# Redesigning an antibody Fv against acyl carrier protein

Target, acyl carrier protein from Geobacteraceae (residues unprefixed): MNREQISAEFGEILSSLLPGCGPVFGADQHLQRDLGLDSTQFVQLVVACEQRFDLQVSDAEILRLRTVGDCIAYLCRQRGV

Starting Fv (heavy chain H: and light chain L:, each numbered sequentially): VH: EVQLVQSGAEVKKPGASVKVSCKASGYTFTSSEIHWVRQAPGQGLEWMGRIIIGSGNTNYAQKFQGRVTMTRDTSISTAYMELSRLRSDDTAVYYCARNRLDYWGQGTLVTVSS VL: QSVLTQPPSVSEAPRQRVTISCSGSSSFGDLSLVHWYQQLPGKAPKLLIYYINQRQAGVSDRFSGSKSGTSASLAISGLQSEDEADYYCAALHLSIDAYVFGGGTKLTVL

Computed backbone of the complex, before any changes:
């Protein structure tokens, strides 16, 4: 799976949580401040990503997942892309 | 399968230090965090701090700041917790646990008595 | 007082349903990262539920989690004698990057 595929998969997940948004998102968009995710939706995003990409997000990474770009970069690192 | 195996029980005098080890297996140790949680007899669980294994970065609960040191040796997949200036109320079972506390070691009883 | 408040004990008859609450203090903030642990006597805690309602692998579907407002709940249906244990909620407090435990709840199956 390459970066473009990871980005597309992430956009689909995020779009499913935000009706009327996406599926293409700007990397600098802040999940809570700009996209309006509440804390429940943020957890749903994390869980959906863990399931889709077969991984576990550590506590340290949760604090660093602020923007769309942060999330895509994280997923790419976990996949060795 | 994920395992965390801790060092054996210790008996210490007030003022001494104790160092508990936690050997990890069955997963990529360097991509994880190890947390330390203690439980005094008949009491609840108390979070002490954590170490990010890859970087060595630590964060300690304020109660233990200045008395606790968490380290690791990645060559043997082992995390350590050292507690200094022991008091009788430090008598507890000390646990290591990884990440979101999904797997726990068996616990290490540390008894502090004169 | 604990930042996360649990009732000290709950009891219920076999085959019935019980809930255990976990309420954050005003300073705690969001409970979205709540996990639930079972501790049998003399054993290490065992993860049951993470992120409010996600069941850990190998955990019976009799265990479920939910959240309403500033309170999280663990529900156990079809109570069995082997469910007698202490139950803890825990949460990652994002502003201080620390785990916080509730005081624990002793479940008795009568």
């Amino acid at each position: 799976m390459n970066r473009e595929q990871i980005s597309a998969e992430f956009g689909e997940i995020l779009s499913s949580l935000l009706p009327g948004c996406g599926p293409v998102f700007g990397a600098d968009q802040h999940l809570q401040r700009d996209l309006g995710l509440d804390s429940t939706q943020f957890v749903q995003l994390v869980v959906a990503c863990e399931q889709r990409f077969d991984l576990q997000v550590s506590d340290a990474e949760i604090l660093r997942l602020r923007t769309v770009g942060d999330c895509i970069a994280y997923l790419c690192r976990q996949r060795g892309v | 399968e994920v395992q965390l195996v801790q060092s054996g029980a210790e008996v210490k005098k007030p003022g001494a230090s104790v160092k508990v080890s936690c050997k990890a297996s069955g997963y990529t140790f360097t991509s994880s965090e190890i947390h330390w949680v203690r439980q005094a007899p008949g009491q609840g669980l108390e979070w002490m701090g954590r170490i990010i294994i890859g970087s060595g970065n630590t964060n300690y609960a304020q109660k233990f700041q200045g008395r606790v040191t968490m380290t690791r040796d990645t060559s043997i997949s082992t995390a350590y917790m050292e507690l200094s200036r022991l008091r009788s109320d430090d008598t507890a079972v000390y646990y290591c646990a990884r990440n979101r506390l999904d797997y726990w070691g068996q616990g290490t009883l540390v008894t502090v008595s004169s | 007082q604990s930042v996360l408040t649990q009732p000290p004990s709950v009891s219920e008859a076999p085959r019935q349903r019980v809930t255990i609450s976990c309420s954050g203090s005003s300073s705690f903030g969001d409970l979205s990262l709540v996990h639930w642990y079972q501790q049998l006597p003399g054993k290490a805690p065992k993860l049951l539920i993470y992120y409010i309602n996600q069941r850990q692998a190998g955990v019976s579907d009799r265990f479920s989690g939910s959240k309403s407002g500033t309170s999280a709940s663990l529900a156990i249906s079809g109570l069995q004698s082997e469910d007698e244990a202490d139950y803890y909620c825990a949460a990652l407090h994002l502003s201080i990057d620390a785990y916080v435990f509730g005081g624990g709840t002793k479940l008795t199956v009568l």

All structures and binding outcomes described here were predicted by computation rather than measured.

## Round 1

H:R100E, L:S32T and L:L33V were predicted to weaken binding greatly. In the parent sequence, H:R100 formed a salt bridge with target E50 and lay against Q56, while L:S32 touched S39 and L:L33 touched I62. The variant could not be placed reliably, so its contacts were unknown. Glutamate may have repelled E50, but that replacement was not tested alone.

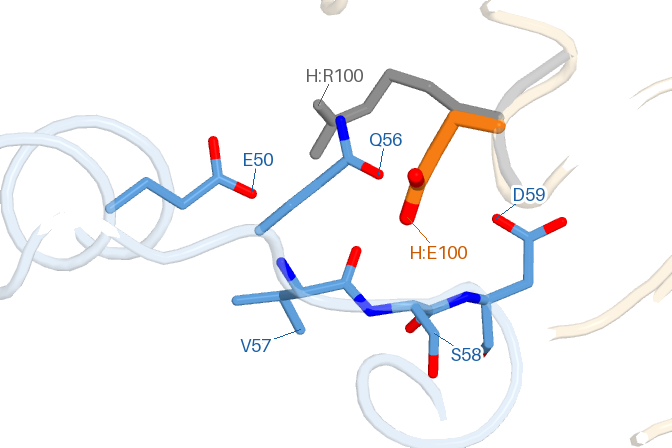
H:R100E overlaid on the parent pose, with the old side chain gray, the new one orange, and target E50 and Q56 to D59 blue. Only one of the repeated predictions is pictured each time, with dashes for its possible hydrogen bonds; the description keeps to bonds found in a majority of the models.

## Round 2

H:R98G, L:D30E and L:Y51S gave a predicted loss. H:R98 had only grazed Q56, L:D30 had hydrogen-bonded to S39, and L:Y51 had covered the hydrophobic patch of V43, V46, V47 and I62. No dependable complex emerged, although a small, polar serine would plausibly leave much of that patch bare.

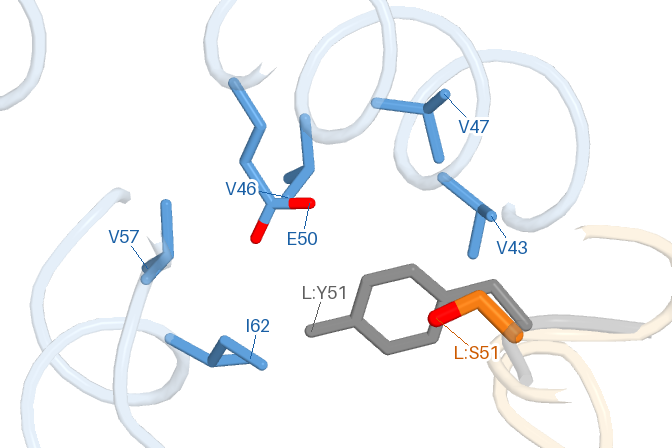
L:Y51S overlaid on the parent pose, beside target V43, V46, V47 and I62.

## Round 3

With H:R100D, L:Y51F and L:Y99H, the modelled interface deteriorated sharply. These replacements put an acid where arginine had paired with E50, removed the hydroxyl of L:Y51, and exchanged the tyrosine that hydrogen-bonded to D59. The new binding geometry was uncertain, leaving repulsion from the target's acidic residues as one possible cause.

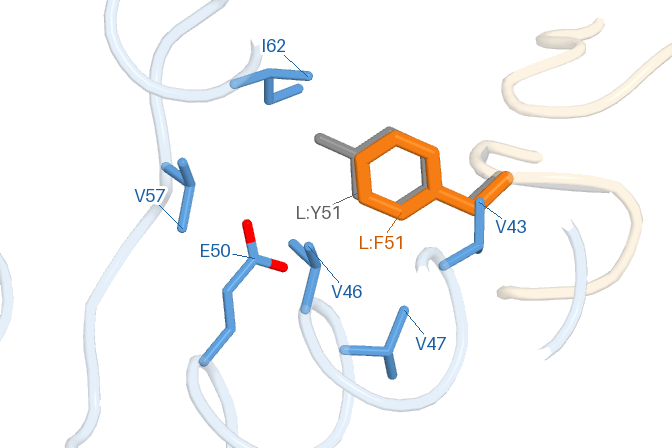
L:Y51F superimposed on the parent pose, near target V46, V47, E50 and I62.

## Round 4

H:N99L and H:R100N brought a large predicted gain, and this variant became the parent sequence. H:L99 traded a hydrogen bond to Q56 for packing against Q56 and S58. H:N100 gave up the E50 salt bridge, hydrogen-bonded to the backbone of V57 and D59, and rested against S58 and D59. Elsewhere, L:Y51 gained a hydrogen bond to E50, L:Q54 reached V43 and L:L94 reached A60.

A short, neutral amide probably suited the exposed backbone of this target loop, though the two CDR-H3 replacements could not be credited separately.

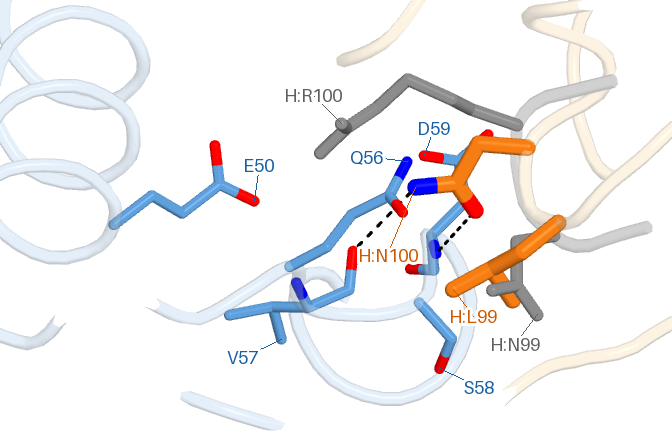
H:R100N and H:N99L with target E50 and Q56 to D59.

## Round 5

H:S55N, H:L99N and H:N100R were expected to hurt binding badly. H:55 made no lasting contact before or after. The two reversions restored the Q56 hydrogen bond and E50 salt bridge, but the backbone bonds disappeared, the Fv shifted, and light-chain contacts with V43, E50 and L63 were lost. This supported the value of the H:L99 and H:N100 pair.

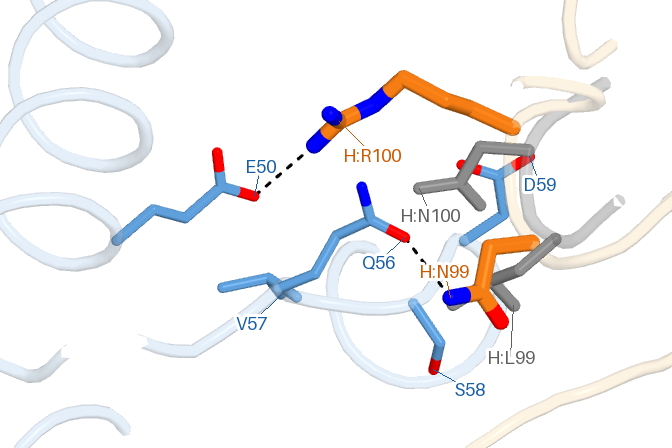
H:N100R and H:L99N beside target E50 and Q56 to D59.

## Round 6

The modelled interface improved with L:S32P and L:L92F, and both were carried forward. Proline met F42, where the parent's serine had no stable contact. L:F92 kept leucine's contacts with D59 and A60 and extended to L63. L:D30 also bonded to S39 and L:D97 formed a salt bridge with R64, while L:L94 left A60. Broader coverage of nonpolar surface may have explained the pair's gain.

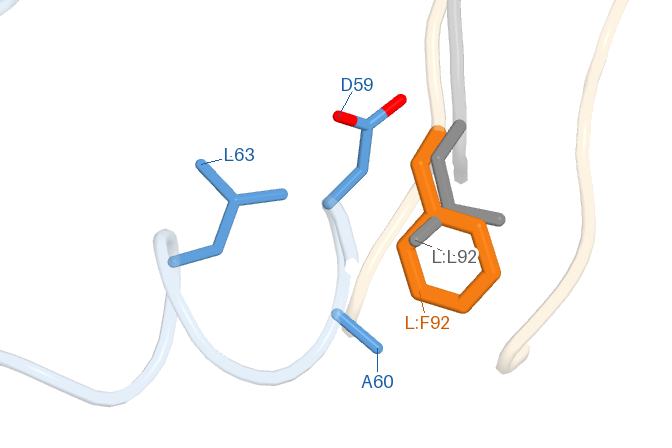
L:L92F with target D59, A60 and L63.

## Round 7

A large predicted loss followed L:D30H and L:Y51T. The parent's aspartate had bonded to S39, and its tyrosine had both covered the valine-rich patch and bonded to E50. The variant had no trustworthy placement on the target. Threonine was probably too short to span the patch and E50, although the histidine may also have contributed.

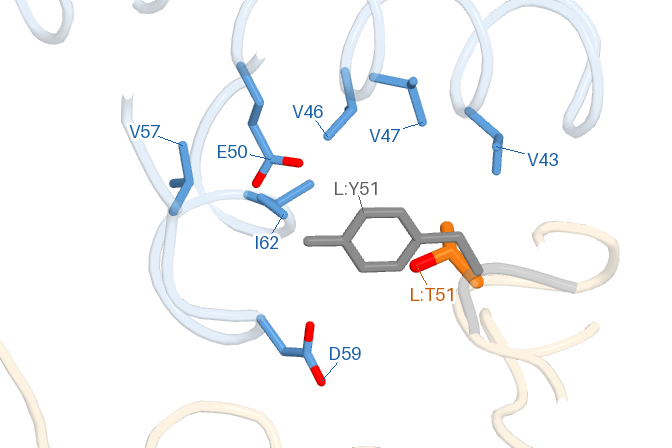
L:Y51T laid onto the parent pose, near target V43, V46, V47, E50 and I62.

## Round 8

H:D102E, L:L33M and L:Y99R were predicted to weaken binding substantially. H:E102 retained the Q56 hydrogen bond, L:M33 added F42 to leucine's contacts, and L:R99 replaced tyrosine's hydrogen bond and packing at D59 with a salt bridge. However, H:N100 lost its packing with S58, L:Y51 with I62, and L:F92 with D59. The new side chains looked reasonable individually but may have disturbed their neighbours.

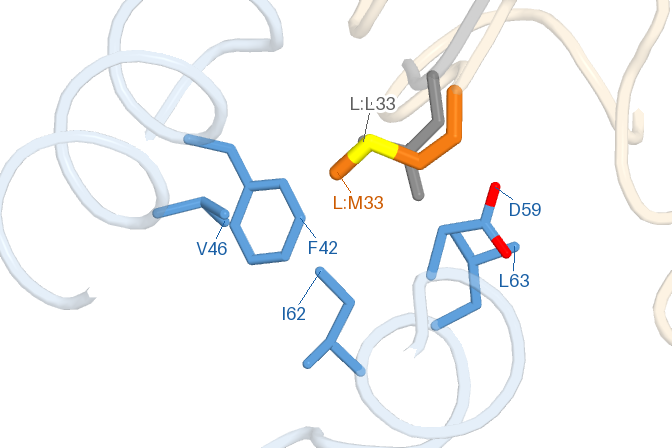
L:L33M among target F42, V46, D59, I62 and L63.

## Round 9

H:L99Q and L:L94E left predicted binding essentially unchanged, so the parent sequence stayed. Glutamine preserved the packing against Q56 and S58 and added hydrogen bonds to Q56, including its backbone. L:E94 kept L63 and exchanged contact with R64 for a salt bridge to R66. Elsewhere, L:Y51 bonded to the V57 backbone, while L:D30 and L:K67 released S39 and L:L33 left D59. Gains and losses may have cancelled.

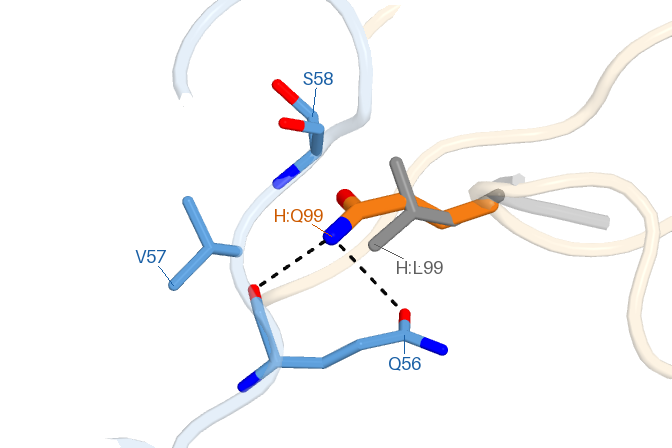
H:L99Q alongside target Q56, V57 and S58.

## Round 10

H:N100L, L:P32T and L:N53R made the modelled interface deteriorate severely. Leucine still touched S58, but its side chain could not hydrogen-bond to the V57 and D59 backbone, a likely cost. L:T32 lost proline's contact with F42, and L:R53 brushed T40 where asparagine had brushed V43. The bonds from H:D102 to Q56 and L:D30 to S39 also vanished.

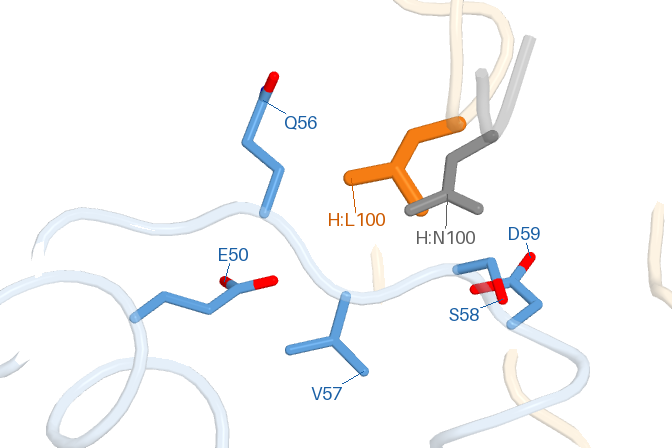
H:N100L with target E50 and Q56 to D59.

## Round 11

H:N100H together with L:D30N was expected to hurt binding. Histidine kept the V57 backbone bond and S58 contact, and it bonded to D59, though no longer to its backbone. L:N30 let go of S39, and H:D102 lost its bond to Q56. The ring may have been an incomplete substitute for asparagine, but its effect was not isolated.

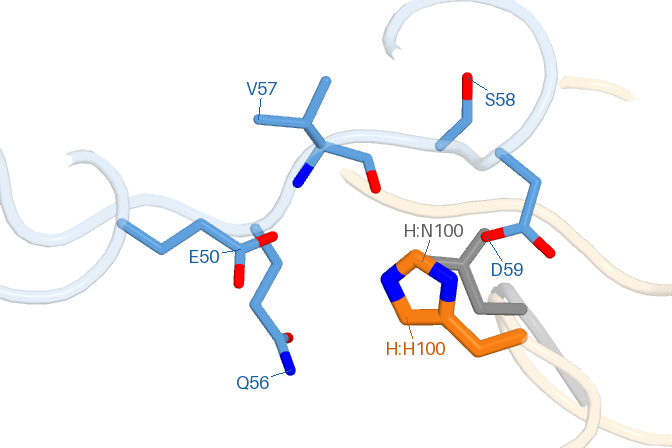
H:N100H next to target V57, S58 and D59.

## Round 12

L:P32E and L:L94F produced a large predicted loss. Glutamate lay against S39 instead of F42, while phenylalanine touched L63 and R64 just as leucine had. The salt bridge from L:D97 to R64 disappeared, as did the hydrogen bonds of H:D102 and L:D30. A charge near nonpolar F42, or extra bulk near R64, could have been responsible.

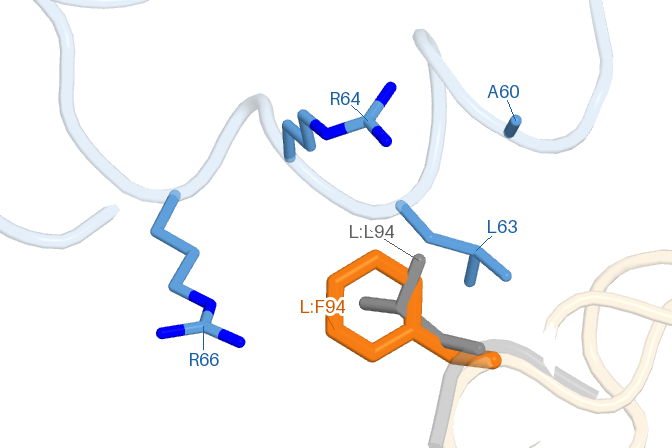
L:L94F with target A60, L63, R64 and R66.

## Round 13

L:D30N and L:F92Y were predicted to weaken binding. Asparagine again failed to keep the S39 hydrogen bond, whereas tyrosine retained the ring's contacts with D59, A60 and L63. The contacts did not fully explain the outcome, since round 9 had lost the same bond without a net penalty.

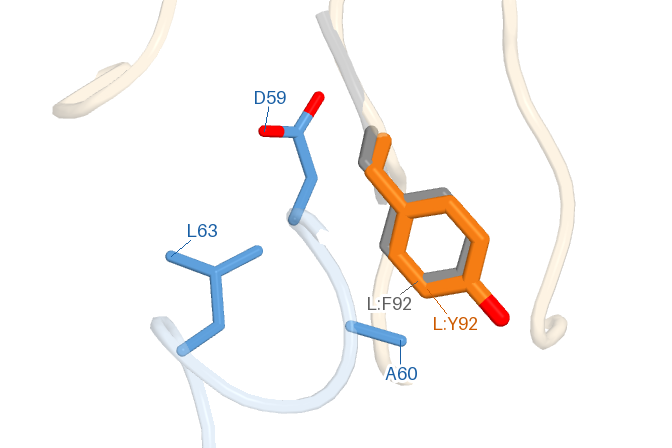
L:F92Y beside target D59, A60 and L63.

## Round 14

L:Y51R, L:Q54L and L:D97E were predicted to strengthen binding, and all three entered the parent sequence. Arginine kept V43 but gave up V46, V47 and I62, forming a salt bridge with E50 and a hydrogen bond to the V57 backbone. L:L54 held V43 but not V47, and L:E97 preserved the R64 salt bridge. H:D102 and L:D30 lost their hydrogen bonds.

Pairing with E50 may have outweighed the reduced packing, although the gain belonged to the three replacements together.

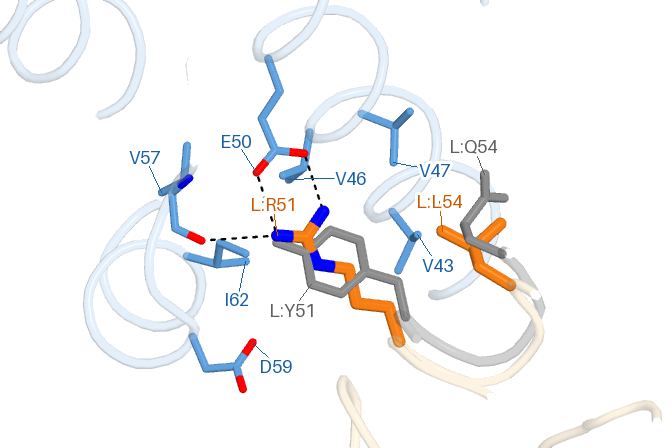
L:Y51R and L:Q54L with target V43, V47, E50 and V57.

## Round 15

The modelled interface deteriorated with L:R51K and L:Y99R, so neither was kept. Lysine touched V43 but engaged neither E50 nor the V57 backbone, suggesting that arginine's reach and branched hydrogen-bonding group mattered beyond its charge. As in round 8, L:R99 replaced tyrosine's contacts with a D59 salt bridge, and L:F92 lost its packing there.

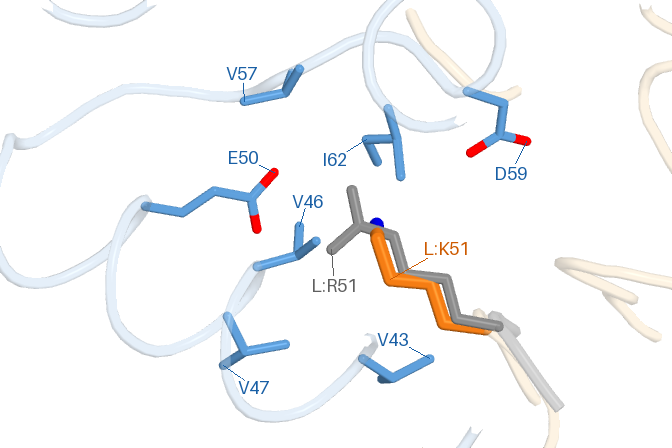
L:R51K near target V43, E50 and V57.

## The final design

The best design came from round 14: VH: EVQLVQSGAEVKKPGASVKVSCKASGYTFTSSEIHWVRQAPGQGLEWMGRIIIGSGNTNYAQKFQGRVTMTRDTSISTAYMELSRLRSDDTAVYYCARLNLDYWGQGTLVTVSS VL: QSVLTQPPSVSEAPRQRVTISCSGSSSFGDLPLVHWYQQLPGKAPKLLIYRINLRQAGVSDRFSGSKSGTSASLAISGLQSEDEADYYCAAFHLSIEAYVFGGGTKLTVL

It carried H:N99L, H:R100N, L:S32P, L:Y51R, L:Q54L, L:L92F and L:D97E. Its interface was modelled with confidence and represented a large predicted gain over the start.

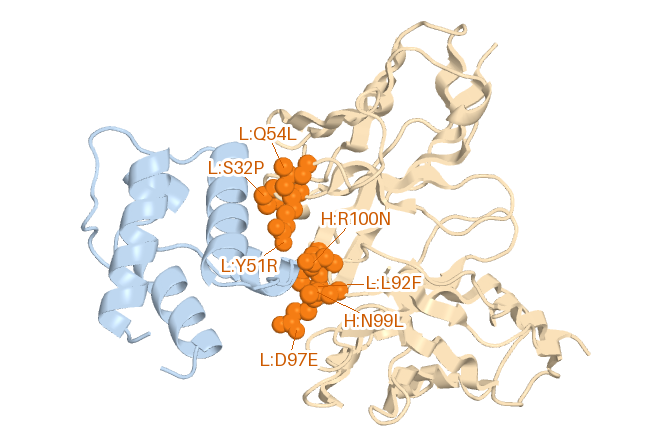
The whole final complex, with the target pale blue, the binder pale orange and side chains differing from the start as orange spheres.

## What the predictions favored

Because replacements always came in groups, preferences at single positions remained inferences. Along the target's Q56 to D59 stretch, the predictions favored asparagine at H:100, a compact amide able to bond to the backbone. Beside it, H:99 suited a side chain that packed against Q56 and S58, either leucine or apparently glutamine.

Around A60, I62 and L63, they favored nonpolar side chains: L:L33, L:F92, L:L94 and L:P32, which lay against L63 in the final model. L:L54 covered V43. Charged partners complemented this packing, with L:R51 linking E50 to the V57 backbone and an acid at L:97 facing R64. L:Y99 and L:H35 hydrogen-bonded to D59, while L:I52 and L:K67 held S39.

The replacements to avoid, each seen only in combinations with predicted losses, included acids, leucine or histidine at H:100, small polar residues or lysine at L:51, threonine or glutamate at L:32, and any tested substitute for L:Y99 or L:D30. An added salt bridge was no guarantee of a predicted gain: the favored designs combined charge pairing with backbone hydrogen bonds and close nonpolar packing.